# Mutations in a minibinder against a tautomerase-like protein

A proline follows the first methionine of our target, a 4-oxalocrotonate tautomerase-like domain-containing protein, and leads into the strand that runs through the binding site.

Target sequence: MPCVEIKIIEGELSKEETRKLITDVTDVFVSYLGENMRSCIWVIVQEIKDGNFGAGGQVCELKDIRAIQAGTTEKAE

Starting minibinder, 72 residues: SRWRIPRVTLSPDGRLRLDGELSADDSGIVTVSIRLLMEVPPDATPEEIARIIRIAEEIAAELARLISDLLN

Backbone model:
């Protein structure tokens, strides 16, 4: 069975965005594998508790990610 | 945001494993991690395995675009 595990930081996506992500990811698999595979495709979204993600020994929190995103785009929407 | 698919591996249990990352900035800090697991038939030829790997890589690239759009 195809299985996708997606790790995100808690709060990075809303419930509606998460639901859309699950549906959209499933549709991508179906576009390559065929509609008969839809029921065999698993999408798992795993939330990492804010404060539990680190890179290079530095804790990266949602507030830090949001600040970076706001500084790297012309629109912070 | 940068997306990189570091590798596709065939595990001993006959599954393709593909790990991908989407970075939030140019420093390489990862905000989204994706693991793709796809089964390979036990009697697959090397050519069939190569095709399945190509499909998995295409799927991963499309997923990266989807997630990048969602985060922006």
């Amino acid at each position: 069975m195809p299985c996708v595990e997606i790790k995100i930081i808690e709060g990075e996506l809303s419930k509606e965005e998460t639901r859309k992500l699950i549906t959209d990811v499933t549709d991508v698999f179906v576009s390559y594998l065929g509609e008969n595979m839809r029921s065999c495709i698993w999408v798992i979204v795993q939330e990492i508790k804010d404060g539990n993600f680190g890179a290079g020994g530095q804790v990266c929190e949602l507030k830090d990610i949001r600040a970076i995103q706001a500084g790297t785009t012309e629109k912070a929407e | 945001s940068r997306w990189r698919i570091p590798r596709v591996t065939l595990s001993p249990d006959g599954r393709l494993r593909l790990d991908g990352e989407l970075s939030a900035d140019d420093s390489g800090i990862v905000t989204v991690s994706i693991r793709l697991l796809m089964e390979v038939p036990p009697d697959a030829t090397p050519e069939e395995i190569a095709r399945i790997i190509r499909i998995a890589e295409e799927i991963a690239a499309e997923l990266a675009r989807l997630i990048s759009d969602l985060l922006n």

The binder's fourth strand pairs with that strand through backbone hydrogen bonds to target C3, E5 and K7. Its helix lies against a target helix bearing L21, V25, V28, F29 and Y32. Every structure and outcome here is calculated, and none is measured in an experiment. Each trial alters the current lead, the best design so far.

1. What happens if we make S33->L in the starting design? The mutation is predicted to stabilize the complex. Serine offers a backbone hydrogen bond to target K7; leucine keeps it and also rests against target K7 and F53. A nonpolar side chain plausibly suits both the lysine's hydrocarbon stem and the aromatic ring. Binder I29, V30 and R35 also gain contacts with target I68, A55 and E5, respectively. This variant becomes the current lead.

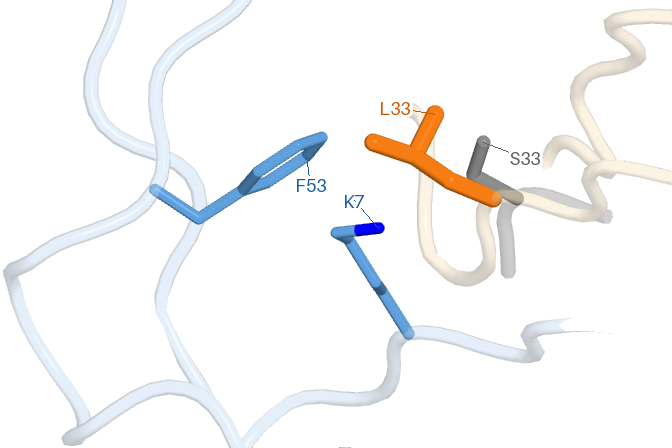
Binder S33->L beside target K7 and F53, with the old side chain gray, the new one orange and target residues blue. Here and below, any dashes link polar atoms that lie close in one sampled model; the text goes by what most predictions agree on, which may be fewer bonds.

2. How does L36->I + L71->R fare? The calculation disfavors the pair. Binder position 36 still meets target F29. At the helix end, however, leucine's contacts with target E12 and L13 and its backbone hydrogen bond to Q69 give way to an arginine that only grazes Q69. Binder R35 gains a salt bridge to target E5 but approaches the like-charged K7, and binder V30 and I67 lose target A55 and I6. Neither mutation can be blamed alone, and neither is kept.

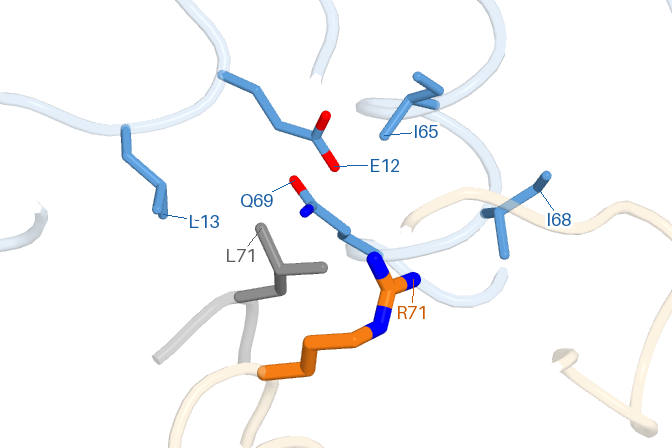
Binder L71->R with target E12, L13, I65, I68 and Q69.

3. What would you expect from L33->V + L36->K? Together they are predicted to destabilize the complex greatly. Valine loses the hydrogen bond to target K7 and the packing against K7 and F53, merely brushing E5. Lysine leaves target F29 and hardly reaches C3. Binder D25 and I29 also lose target I68. A charge facing a nonpolar surface may upset the strand pairing, though the shorter valine could contribute too.

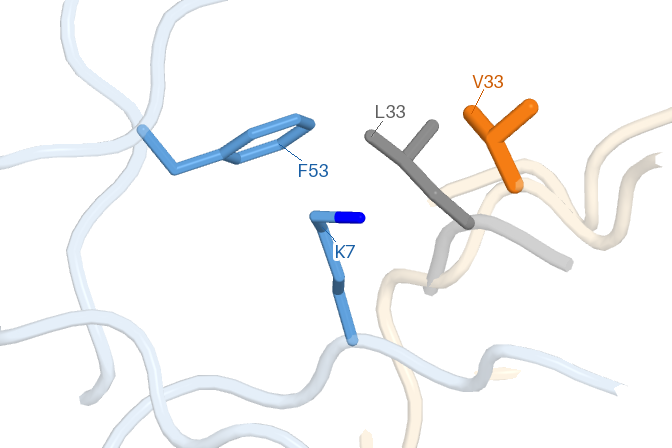
Binder L33->V with target K7 and F53.

4. And T31->A, on the same strand? It is strongly disfavored by the calculation. Threonine lies against target I65 in the current lead, whereas the alanine variant cannot be placed on the target with confidence. Lost side-chain bulk may matter in this sequence, but without a reliable structure that remains a guess.

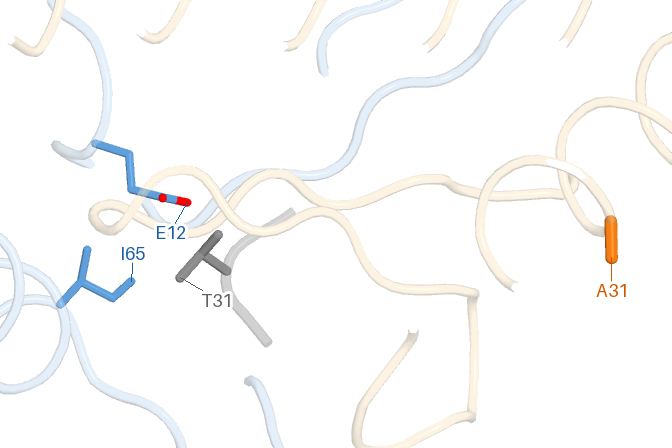
Binder T31->A, laid onto the earlier design's pose, with target E12 and I65.

5. What does I55->P do in the binder's helix? The prediction is a large destabilization of the complex. Isoleucine touches the ring of target Y32, and with proline no dependable arrangement of the two chains emerges. Proline lacks the amide hydrogen that a helix uses for bonding, so the damage probably extends beyond the local contact.

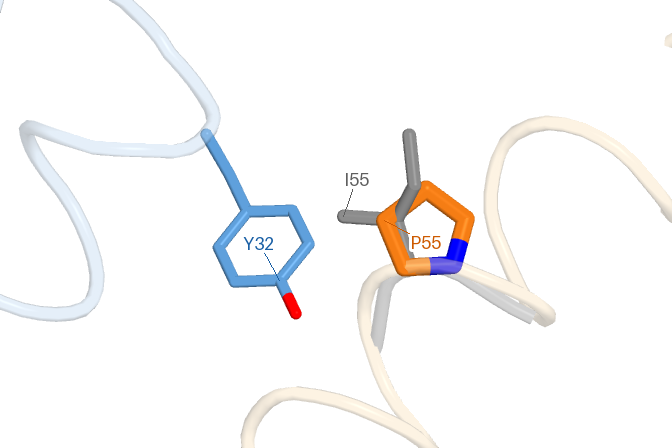
Binder I55->P beside target Y32.

6. How about L33->P, in the strand? The calculation heavily disfavors it. Leucine supplies a backbone hydrogen bond to target K7 and packing against K7 and F53; the proline variant has no trustworthy docked position. Proline's constrained backbone is a poor match for strand pairing, which is the likely reason. The current lead still carries only S33->L.

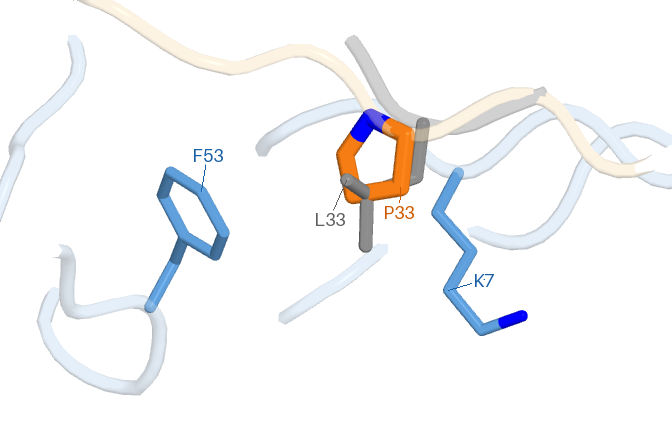
Binder L33->P with target K7 and F53.

7. What follows from D25->G, in a binder loop? This mutation is favored by the calculation. Aspartate sits against target I68, while glycine scarcely reaches it, so added contact does not explain the result. Perhaps it helps to remove a charge beside a nonpolar residue, or to let the loop bend more freely. The current lead takes on the glycine.

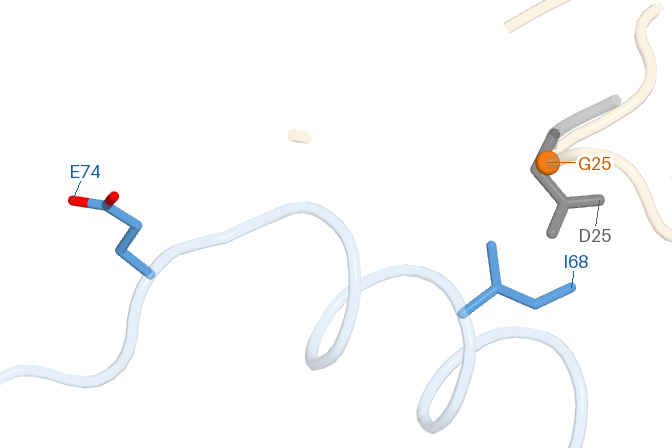
Binder D25->G with target I68 and E74.

8. Which way does I67->W move things? It is predicted to destabilize the complex. From the binder's helix, isoleucine reaches target I6 and L21; tryptophan instead meets I8, E12 and L13. Binder L70 gains target E17, but binder V32 and L37 lose their packing against target I8 and C3. The large ring seems unable to fit where isoleucine does and may disturb the neighboring strand.

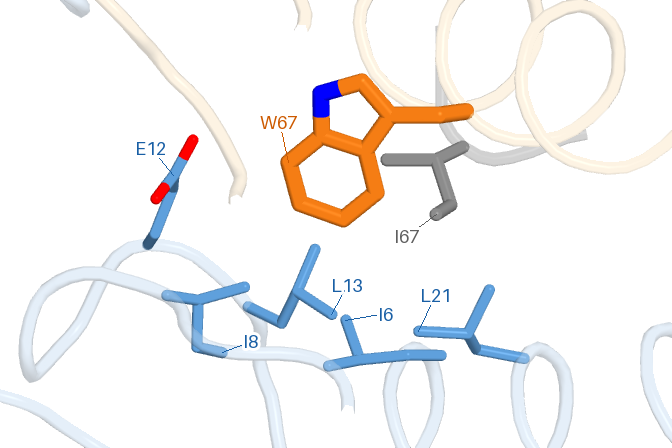
Binder I67->W among target I6, I8, E12, L13 and L21.

9. Back in the loop, what comes of S27->L? The calculation disfavors it. Serine makes glancing contact with target I68, and leucine finds no consistent partner on the target. Leaving a nonpolar side chain exposed may be the cost, although such sparse contacts tell us little.

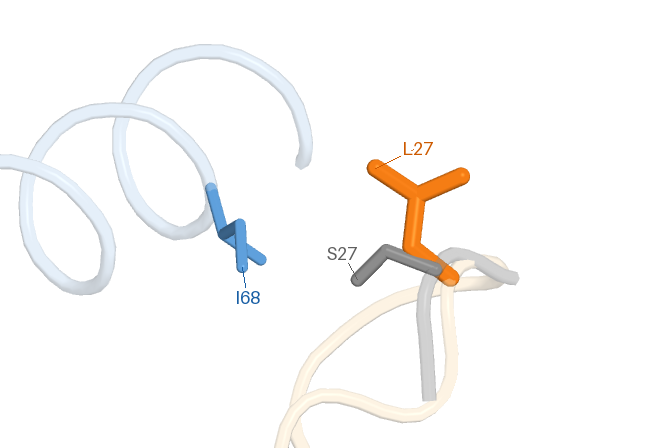
Binder S27->L near target I68.

10. What is the effect of E39->D? Predicted stability is essentially unchanged. Both glutamate and aspartate form a hydrogen bond to the backbone of target M1, so either length of acidic side chain appears to serve. The current lead keeps glutamate.

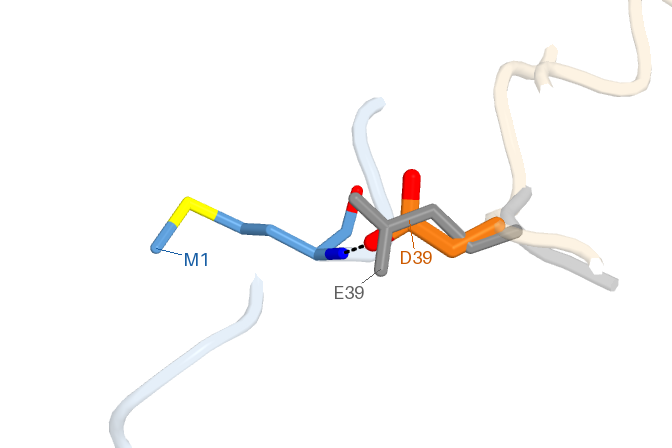
Binder E39->D beside target M1.

11. How does the complex respond to L63->I? The mutation is predicted to stabilize it. Leucine contacts target V25, V28 and F29; isoleucine retains V25 and F29 and trades V28 for V4 on the target's strand. Binder L66 and L70 pick up target V25 and E17, while binder L37 loses its packing against target C3. Branching nearer the backbone may fit better between the target's helix and strand. Isoleucine joins the current lead.

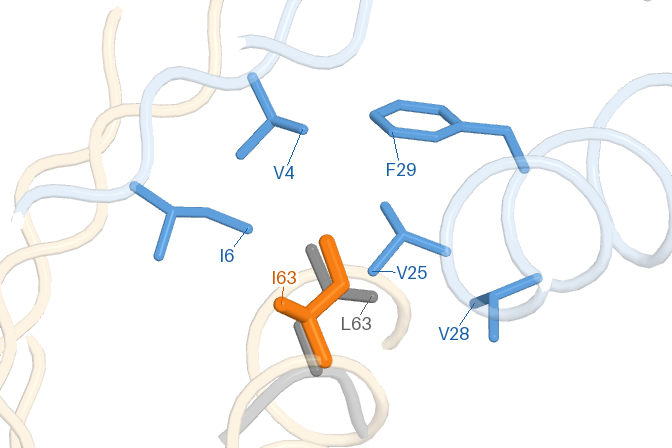
Binder L63->I among target V4, I6, V25, V28 and F29.

12. Where does S27->A + I63->L leave us? The pair is strongly disfavored. Binder S27 now rests against target I68, which alanine only skims. Leucine at 63 returns to target V28 and gives up V4 and F29. Binder V30, L33 and L66 also lose target A55, F53 and V25, respectively. Trial 11 suggests that leucine accounts for some of the drop, but alanine's share is not isolated. Both mutations are dropped.

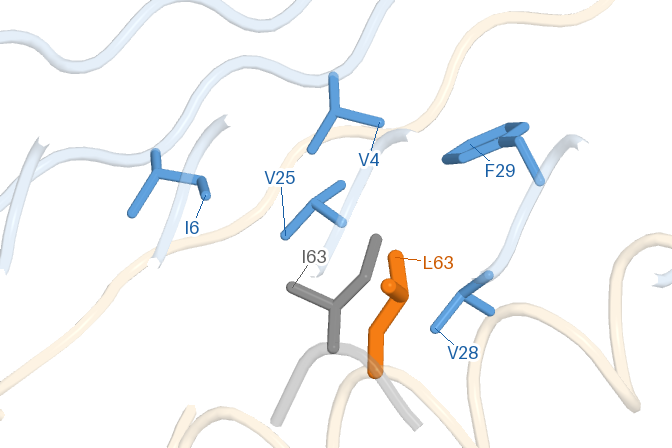
Binder I63->L among target V4, I6, V25, V28 and F29.

13. What would you predict for A24->I + T31->A? The calculation favors the combination. Alanine at 24 hardly reaches target I68, whereas isoleucine lies against both I65 and I68. Position 31 still contacts target I65, and binder I29 gains target D64. Recall that T31->A alone is strongly disfavored in an earlier lead. The larger residue at 24 may compensate for the smaller one at 31, but A24->I is not tested alone and other positions have changed since. Both mutations enter the current lead.

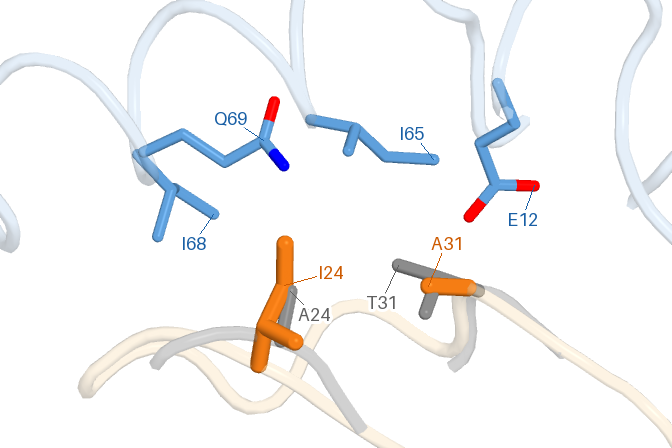
Binder A24->I + T31->A with target E12, I65, I68 and Q69.

14. What happens with I63->S? It is predicted to destabilize the complex severely. Isoleucine nestles among target V4, V25 and F29, and with serine the binder has no reliable placement. A small polar side chain would presumably leave this nonpolar hollow unfilled and its own hydroxyl without a partner.

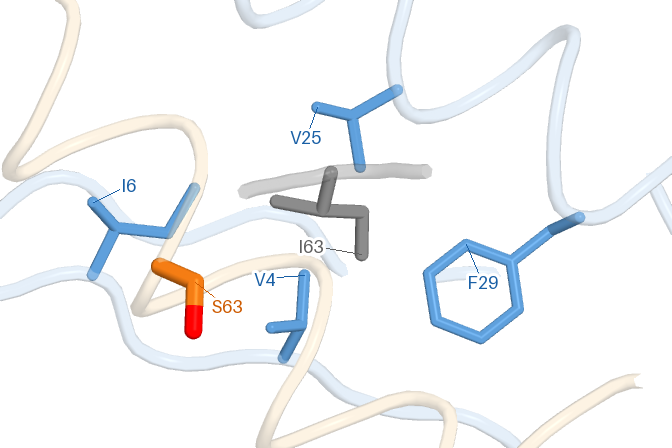
Binder I63->S, laid onto the earlier design's pose, with target V4, I6, V25 and F29.

15. And L71->P, at the end of the helix? This is heavily disfavored by the calculation. Leucine touches target E12 and makes a backbone hydrogen bond to Q69; proline has only a faint contact with target E17. Binder I24 loses target I65, and binder L70 loses target E17. Even this near the terminus, proline may distort the helix enough to shift other contacts.

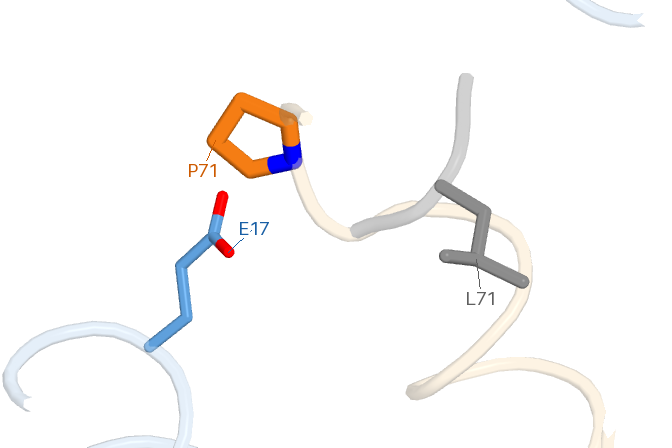
Binder L71->P near target E17, with the old binder laid onto the new pose.

16. What does L37->Y bring to the strand? The calculation shows no real preference. Tyrosine, like leucine, pairs its backbone with target C3 and leans against that residue. Binder E39 loses its hydrogen bond to target M1, and binder I63 loses target F29, without an evident net cost. Leucine stays.

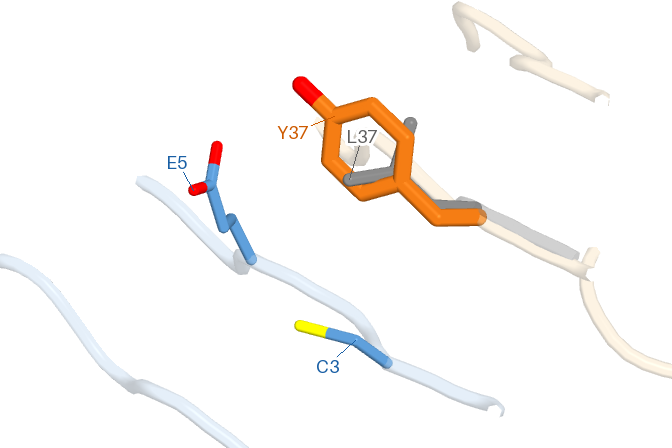
Binder L37->Y with target C3 and E5.

17. How does L37->F compare with the current lead? Predicted stability is about level. Phenylalanine preserves the hydrogen bond and packing with target C3, and the same contacts to target M1 and F29 disappear. An aromatic ring, with or without a hydroxyl, seems to offer no advantage here, and the mutation is not kept.

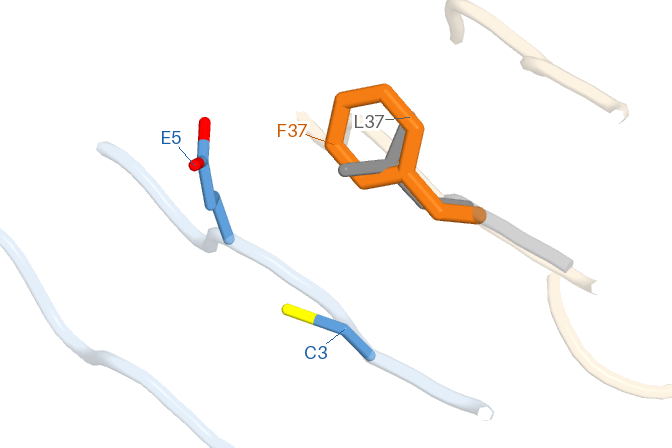
Binder L37->F with target C3 and E5.

18. What do we get from I55->M? It is predicted neither to stabilize nor to destabilize the complex appreciably. Methionine maintains isoleucine's contact with target Y32 and extends to target L33. The cost of ordering a more flexible side chain may offset the extra reach. The current lead is unchanged.

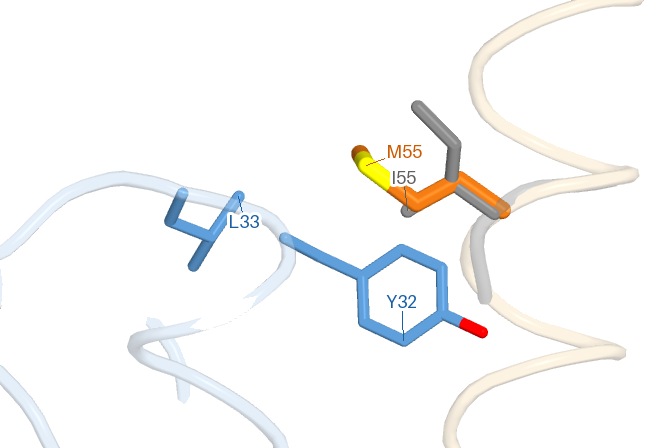
Binder I55->M with target Y32 and L33.

The best design overall is the variant from trial 13, carrying A24->I + D25->G + T31->A + S33->L + L63->I. The calculation favors it over the start by a wide margin and models its interface confidently.

Final sequence: SRWRIPRVTLSPDGRLRLDGELSIGDSGIVAVLIRLLMEVPPDATPEEIARIIRIAEEIAAEIARLISDLLN

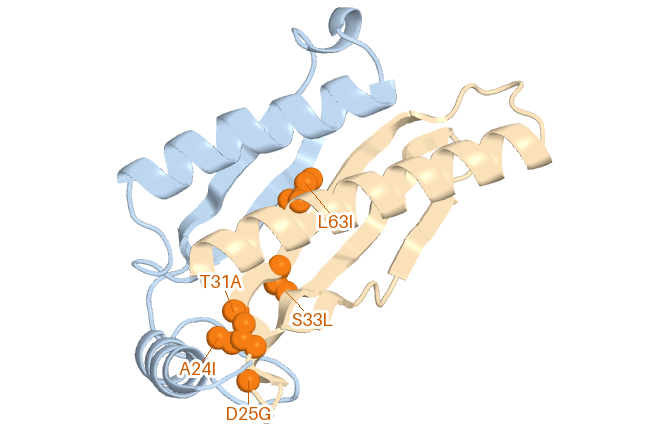
The whole final complex, with the target pale blue, the binder pale orange and side chains that differ from the start as orange spheres.

So what does this target want from a binder? The predictions favor a strand whose positions 33, 35 and 37 pair with the backbone of target K7, E5 and C3. Leucine is the best residue tried at binder 33, where it also covers target F53, and binder L36 faces target F29. Binder 37 accepts leucine, tyrosine or phenylalanine, and 39 accepts either acid.

Along the binder's helix, the predictions favor nonpolar side chains of a particular shape: isoleucine at 63 against target V4, V25 and F29, isoleucine at 67 against target I6 and L21, and isoleucine or methionine at 55 against target Y32, with leucine retained at 71. Near target I65 and I68, they favor glycine at binder 25 and isoleucine at 24 together with alanine at 31.

They disfavor proline at binder 33, 55 or 71, serine at 63, tryptophan at 67, leucine at 27, and alanine at 31 introduced alone. The variants placing a positive charge at binder 36 or 71 are also disfavored, though each carries a second mutation that may share the blame.